# Fitting a Minibinder to the Carrier Domain of pkiA

A serine at the start of a helix, set between an aspartate and a leucine, is the landmark of this binding site. The target is the carrier domain of the non-reducing polyketide synthase pkiA from Emericella nidulans, and the binder is an 80-residue minibinder with three helices. All structures and binding outcomes here come from computation, not measurement.

Target sequence: KDLVSRVKAVVAEICAVKPSEIQDDSHLADAGVDSLMAMELARELEVAFKCTIALEALVEAETFHDLVQAVQSAL

Starting binder: MSEEERDAARVAFDVLAFAVDEVDGALERGERRVDIPERAKRRLRYYLRILEGYARENPDEEARELVEQARALIRFLEAQ

The two are predicted to dock like this:
């Protein structure tokens, strides 16, 4: 079970999309991620990975790949 | 209480607190209408239910206060 697959599962659940619809270059805004959903994603990811994600990394994240990197950097 | 229940309550608290602060800020700026998608309202109700369960079982004044604020928030959002 790799990091990408685990982050994808969380994103898919919260955004109500299929994991197959999420690519590295998928834009979070295109999946409907607004500030509230971004907060929700951050907190659920922090619980799932037992980490603290830097606020700057979340603010700057535009794509799924960026989100994976934010989690990876927090590990 | 299980670790999973504690984690769920923590997420609920943080998400609801963020939402209350965001709307309060908008109202302080003079905004009269705060539009959010139905999906977002549904997620706020979901987290409120979790926090209510937690506040019922635990002596946590901050959680009880936030439950009341979140109830008021959701009523406000639904009245628009």
């Amino acid at each position: 079970k790799d990091l990408v697959s685990r982050v994808k599962a969380v994103v898919a659940e919260i955004c109500a999309v299929k994991p197959s619809e999420i690519q590295d270059d998928s834009h979070l805004a295109d999946a409907g991620v607004d500030s509230l959903m971004a907060m929700e994603l951050a907190r659920e990811l922090e619980v799932a990975f037992k980490c603290t994600i830097a606020l700057e990394a979340l603010v700057e994240a535009e794509t799924f790949h960026d989100l994976v990197q934010a989690v990876q950097s927090a590990l | 209480m299980s670790e999973e229940e504690r984690d769920a309550a923590r997420v609920a608290f943080d998400v609801l607190a963020f939402a209350v602060d965001e709307v309060d800020g908008a109202l302080e700026r003079g905004e009269r209408r705060v539009d959010i998608p139905e999906r977002a309202k549904r997620r706020l109700r979901y987290y409120l239910r979790i926090l209510e369960g937690y506040a019922r079982e635990n002596p946590d004044e901050e959680a009880r206060e936030l439950v009341e604020q979140a109830r008021a928030l959701i009523r406000f959002l639904e009245a628009q």

The serine is target S35. Near it lie the hydrophobic L36, M37 and M39, the acidic D34, E40 and E44, and the basic R43. The binder presents its first two helices to this surface. Both chains have an R43, so keep track of which is meant. Every edit is made in the binder, and each trial is compared with the current lead, the best design so far.

## Trial 1: A40->R

Binder A40, in helix 2, only grazes target L36. The predicted effect of A40->R on binding is favorable, and the edit is carried forward.

The arginine lies against target L36 and forms a salt bridge with D34. Nearby contacts shift: binder A19 meets L36 as binder L44 leaves it, and binder R39 moves from target M37 to A16. Arginine probably suits this spot because its hydrocarbon stem can cover the leucine while its charged tip reaches the acid.

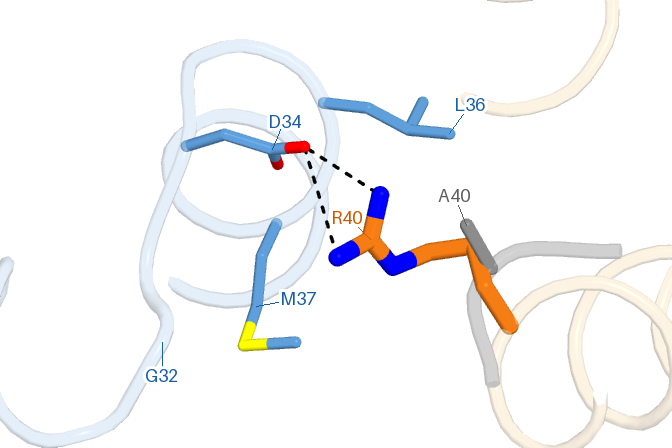
A40->R beside target G32, D34, L36 and M37, with the old side chain gray, the new one orange and target residues blue. In every panel, a dashed line is a polar contact in that particular model; only those that persist from model to model count as bonds in the text.

## Trial 2: Y46->K/I74->L

Neither binder Y46 in helix 2 nor I74 in helix 3 has a lasting contact with the target. Under Y46->K/I74->L, predicted affinity holds about steady, and the current lead stays.

The replacements also sit clear of the target, which probably explains why they matter so little.

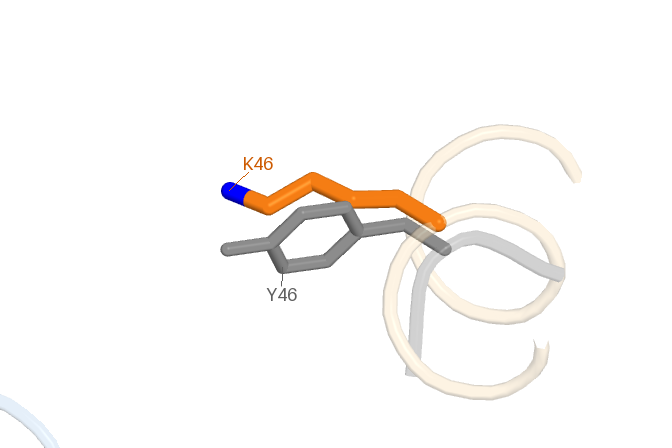
Y46->K, with no target residue near enough to draw.

## Trial 3: F18->K/P37->S

Binder F18, in helix 1, rests on target S35, L36 and M39, while binder P37 lies in a loop and makes no regular contact. When F18->K/P37->S is applied, modelled binding weakens sharply, and the pair is dropped.

The variant cannot be placed reliably on the target. Putting a charge on a largely hydrophobic patch is a plausible cause, although losing proline may also loosen the loop.

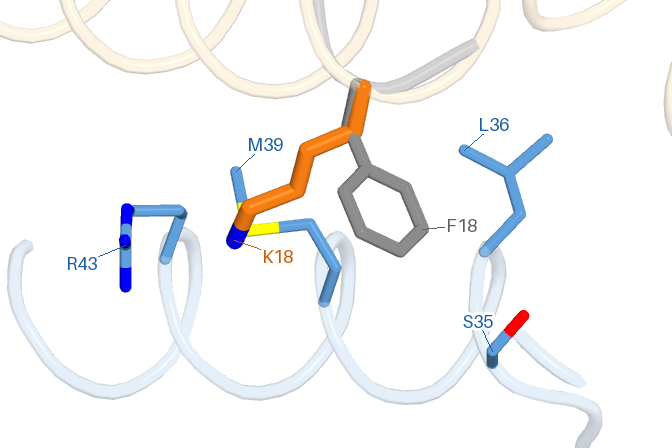
F18->K laid onto the earlier design's pose, with target S35, L36, M39 and R43.

## Trial 4: F18->L/R39->G

Binder F18 now changes along with R39 of helix 2, which hydrogen-bonds to the backbone of target I14 and touches A16. The computed effect of F18->L/R39->G is strongly unfavorable, so neither edit is kept.

No dependable binding arrangement emerges. Leucine is hydrophobic but lacks the ring's broad face, while glycine removes the arginine's hydrogen-bonding group and tends to destabilize helices. Either edit could be responsible.

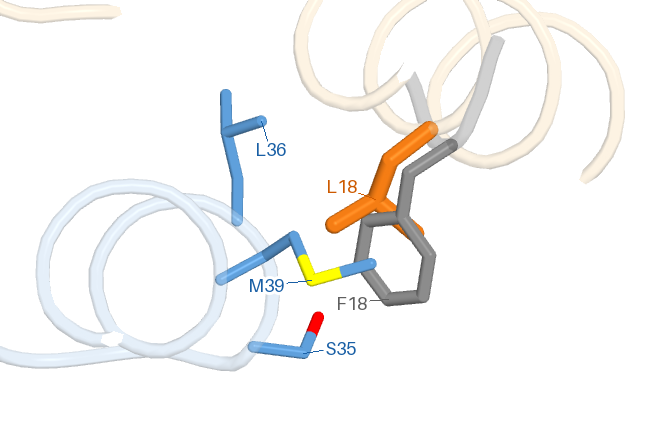
F18->L next to target S35, L36 and M39.

## Trial 5: F18->V/R39->I

The same binder residues, F18 over the target's L36 patch and R39 beside I14 and A16, receive beta-branched side chains. Under F18->V/R39->I, expected affinity goes down steeply, and the current lead stands.

The binder's placement is again uncertain. Valine offers less surface than phenylalanine, and isoleucine's side chain cannot donate a hydrogen bond. Hydrophobicity alone appears insufficient for at least one of these positions.

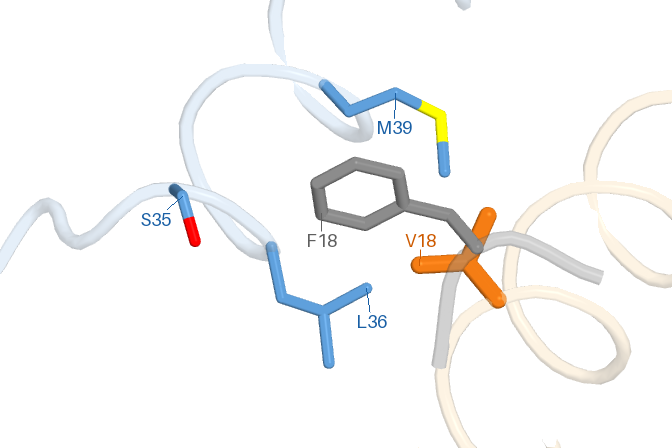
F18->V next to target S35, L36 and M39.

## Trial 6: I36->Y/A79->G

Binder I36, in the loop before helix 2, and A79, at the end of helix 3, make no consistent contact with the target. When I36->Y/A79->G is applied, binding is predicted to strengthen, and this variant becomes the current lead.

Binder Y36 reaches target L36, whereas G79 remains out of contact. Extra cover over the leucine is the likelier explanation, but neither edit is tested alone.

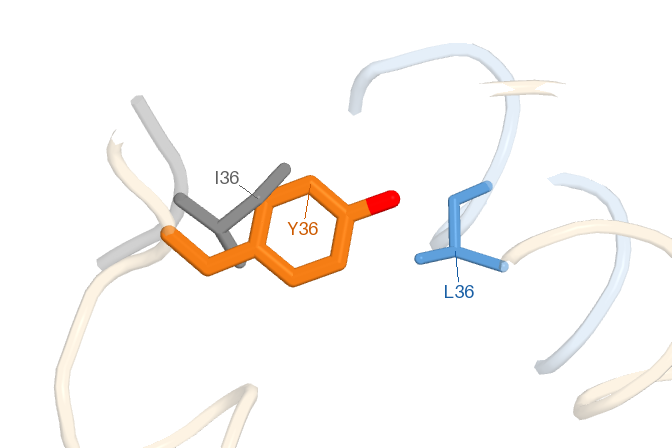
I36->Y beside target L36.

## Trial 7: R43->K

Binder R43, in helix 2, lies against target E40 and forms a salt bridge with it. The predicted effect of R43->K is unfavorable, and arginine stays.

Lysine keeps those interactions and adds a hydrogen bond to the backbone of target I14, and other hydrogen bonds appear elsewhere. However, binder Y36 loses target L36, and binder R39 loses target A16. That lost packing may outweigh the new bonds: conserving a charge does not guarantee conserving the fit around it.

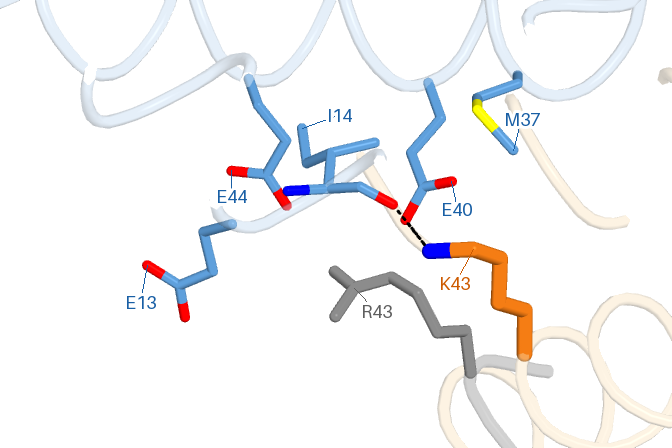
R43->K among target E13, I14, M37, E40 and E44.

## Trial 8: D7->T

Binder D7, early in helix 1, touches target V47. Under D7->T, computed affinity goes down sharply, and the edit is discarded.

Threonine still touches V47, while binder V11 loses target E44 and binder V15 loses target M39. These small shifts do not explain so large a drop. Removing a negative charge near target K50, or threonine's modest helix propensity, might contribute.

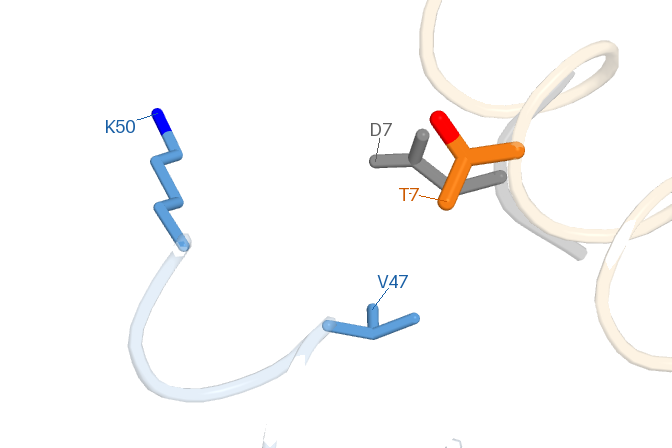
D7->T with target V47 and K50.

## Trial 9: R39->W/R43->N

In the current lead, binder R39 hydrogen-bonds to the backbone of target E13 and I14 and touches A16, while binder R43 pairs with target E40. When R39->W/R43->N is applied, binding is expected to weaken greatly, so both arginines remain.

The binder settles in a different pose. Its W39 meets target I14 and E44, and its N43 touches target E40 and R43, hydrogen-bonding to E44 and the E40 backbone. These contacts seem a poor exchange for positive charges facing an acidic surface.

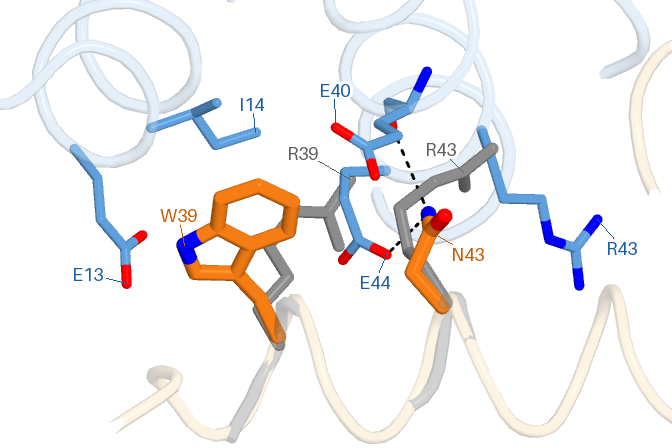
R39->W/R43->N with the old binder laid onto the new pose, showing target E13, I14, E40, R43 and E44.

## Trial 10: F18->K/R40->A

Binder F18 covers target S35, L36 and M39, and binder R40 engages target D34 and L36. The modelled effect of F18->K/R40->A is strongly unfavorable, and the current lead is unchanged.

Lysine touches the same residues as the ring did, but alanine loses the arginine's contacts. Undoing the edit from trial 1 probably accounts for some of the cost, and a charge on the hydrophobic patch may add to it.

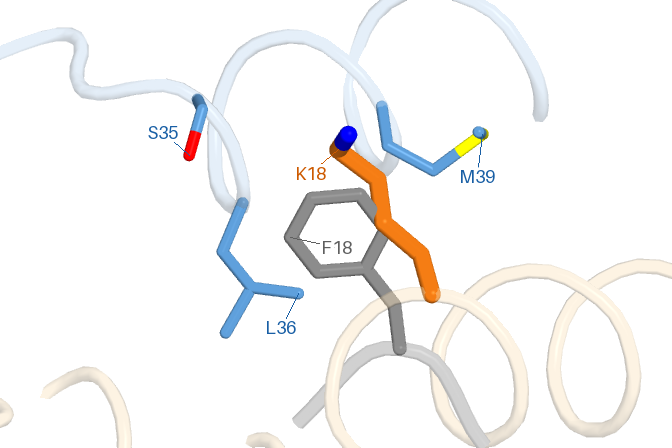
F18->K against target S35, L36 and M39.

## Trial 11: M1->P

Binder M1, at the amino terminus, has no persistent contact with the target. Under M1->P, predicted affinity is essentially unchanged, and the edit is not adopted.

Proline finds no partner either, consistent with a chain end that lies outside the interface.

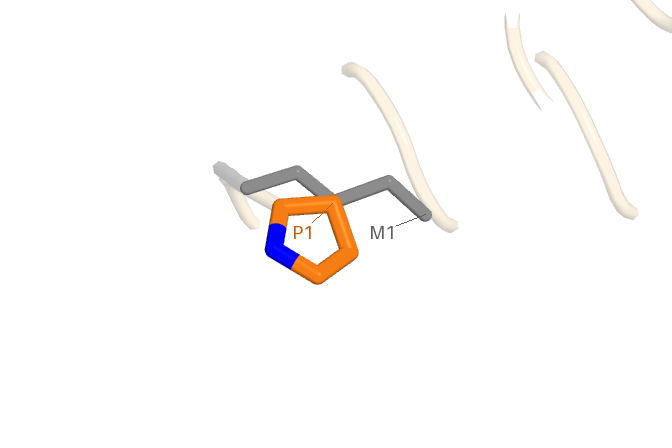
M1->P, with no target residue close enough to show.

## Trial 12: V11->A/F13->H

In helix 1, binder V11 sits against target R43 and E44, while F13 has no regular target partner. When V11->A/F13->H is applied, binding is expected to strengthen, and both edits join the current lead.

Alanine still touches target R43, and histidine stays off the interface. Binder R43 gains a salt bridge to target E44, although binder D7, V15 and R39 lose their contacts with target V47, M39 and I14, respectively. A smaller residue at position 11 may let the helices settle into better charge pairing, but a contribution from H13 cannot be excluded.

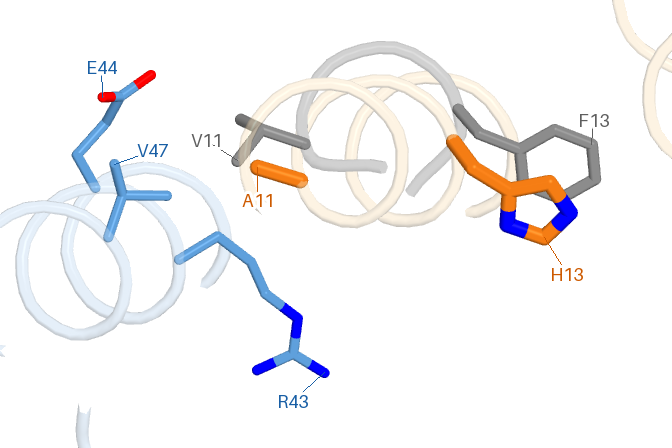
V11->A/F13->H with target R43, E44 and V47.

## Trial 13: Y36->S/R39->D

Binder Y36 leans on target L36, and binder R39 now bonds to the backbone of target E13 while touching A16. The predicted effect of Y36->S/R39->D is severely unfavorable, and the pair is set aside.

The modelled complex is too uncertain to yield contacts. Serine is probably too short to reach the leucine, and aspartate brings negative charge toward backbone carbonyls and a glutamate, where repulsion is likely.

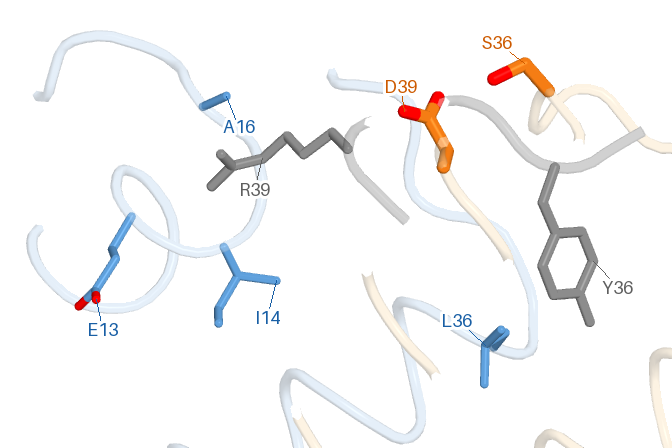
Y36->S/R39->D laid onto the earlier design's pose, with target E13, I14, A16 and L36.

## Trial 14: A11->Q/F18->Y

Binder A11 touches target R43, and binder F18 lies over target S35, L36 and M39. Under A11->Q/F18->Y, computed affinity falls a long way, and neither edit is retained.

No trustworthy placement is found. Glutamine may crowd a close approach between helices, or tyrosine's hydroxyl may be buried without a partner. This trial cannot tell us whether tyrosine alone would be tolerated.

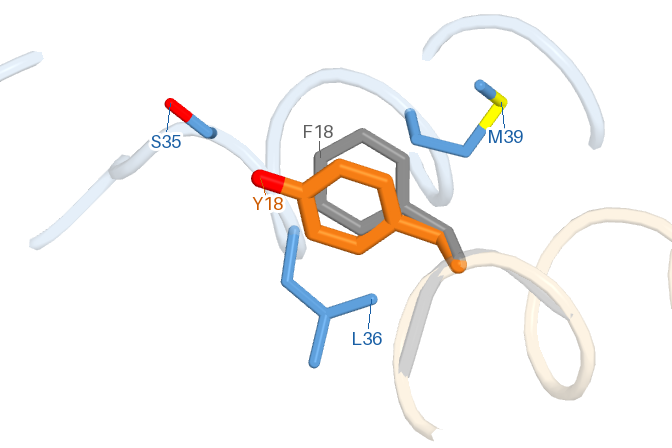
F18->Y laid onto the earlier design's pose, with target S35, L36 and M39.

## Trial 15: A19->Y

Binder A19, in helix 1, sits against target L36. When A19->Y is applied, predicted binding weakens greatly, so alanine stays.

Tyrosine keeps the leucine contact and hydrogen-bonds to target E40, and binder V15 gains contact with target R43. The contacts therefore do not explain the result. One possibility is that so large a ring strains a space suited to a methyl group.

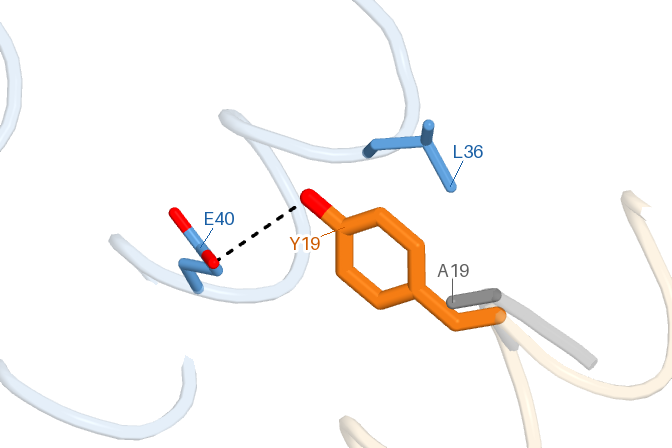
A19->Y with target L36 and E40.

## Trial 16: V15->L/R40->K

Binder V15, in helix 1, touches target E40, while binder R40 pairs with target D34 and lies along L36. The computed effect of V15->L/R40->K is strongly unfavorable, and the current lead holds.

Although both edits are chemically conservative, the variant has no well-defined position on the target. Leucine may be too bulky, or lysine may lack the reach and hydrogen-bonding geometry of arginine.

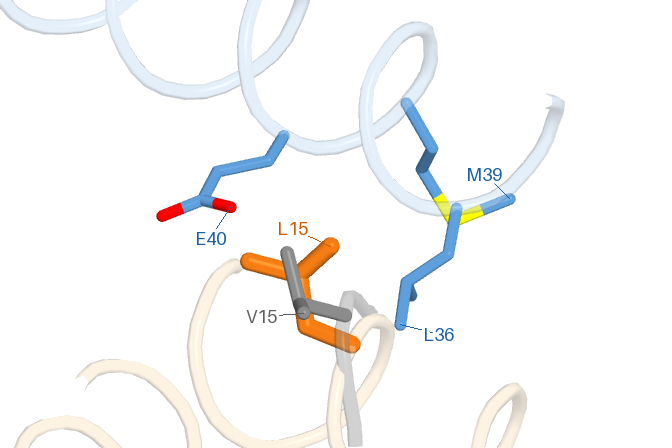
V15->L with target L36, M39 and E40.

## Trial 17: R39->Y

Binder R39, which bonds to the backbone of target E13 and touches A16, now changes on its own. Under R39->Y, predicted affinity goes down, and arginine is retained.

Tyrosine rests on target A16 and M37, but the backbone hydrogen bond disappears. This suggests a preference for a long, positively charged donor, which also fits the paired trials that put glycine, isoleucine, tryptophan or aspartate here.

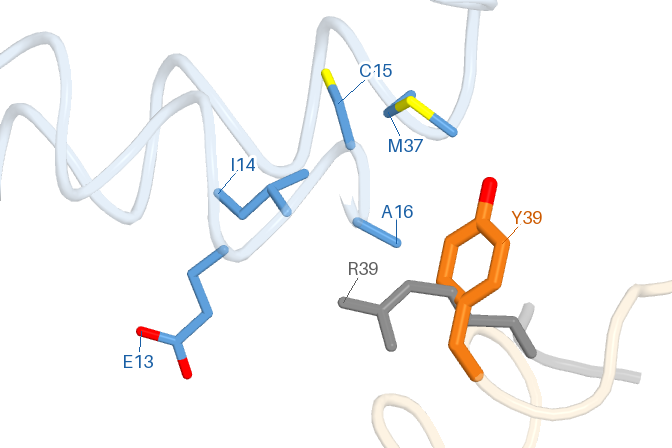
R39->Y among target E13, I14, C15, A16 and M37.

## Trial 18: A11->S

Binder A11 presents its methyl group to target R43. When A11->S is applied, modelled binding weakens sharply, and the edit is rejected.

Serine only brushes target R43, E44 and V47. Its hydroxyl may give up water without gaining a good partner, and serine favors helices less than alanine does. Taken with valine and glutamine, this suggests that position 11 is best both small and nonpolar.

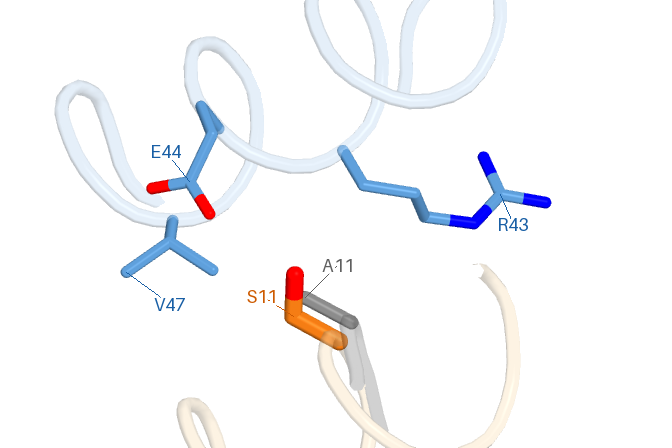
A11->S with target R43, E44 and V47.

## The final design and what the target wants

The best design overall is the one from trial 12: MSEEERDAARAAHDVLAFAVDEVDGALERGERRVDYPERRKRRLRYYLRILEGYARENPDEEARELVEQARALIRFLEGQ

It carries V11->A/F13->H/I36->Y/A40->R/A79->G. Its interface is modelled with confidence, and it is predicted to bind far better than the starting design.

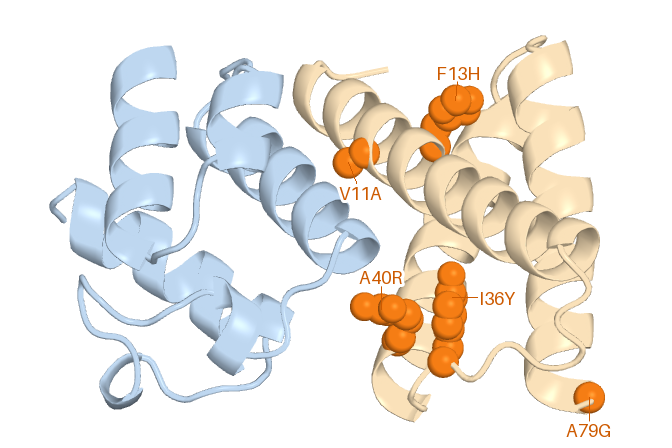
The whole final complex, with the target pale blue, the binder pale orange and side chains that differ from the start as orange spheres.

The predictions favor a binder that surrounds target L36 with nonpolar surface. That means phenylalanine at binder position 18, spanning target S35, L36 and M39, a small alanine at 19, and probably tyrosine at 36. The evidence for positions 18 and 36 comes only from paired edits.

Around this patch, they favor arginines on helix 2: binder R39 for the backbone of target E13, binder R40 for target D34, and binder R43 for target E40 and E44. Binder Y47 also hydrogen-bonds to E40 and E44, while binder D14 and R10 pair with target R43 and E46, respectively, though R10 also lies near the like charge of target R43. Positions 10, 14 and 47 remain untested. Along helix 1, the predictions favor alanine at 11, aspartate over threonine at 7 and, less certainly, valine at 15.

They argue against bulk at position 19, polar side chains at 11, giving up the ring at 18, and replacing the interface arginines of helix 2, even with lysine.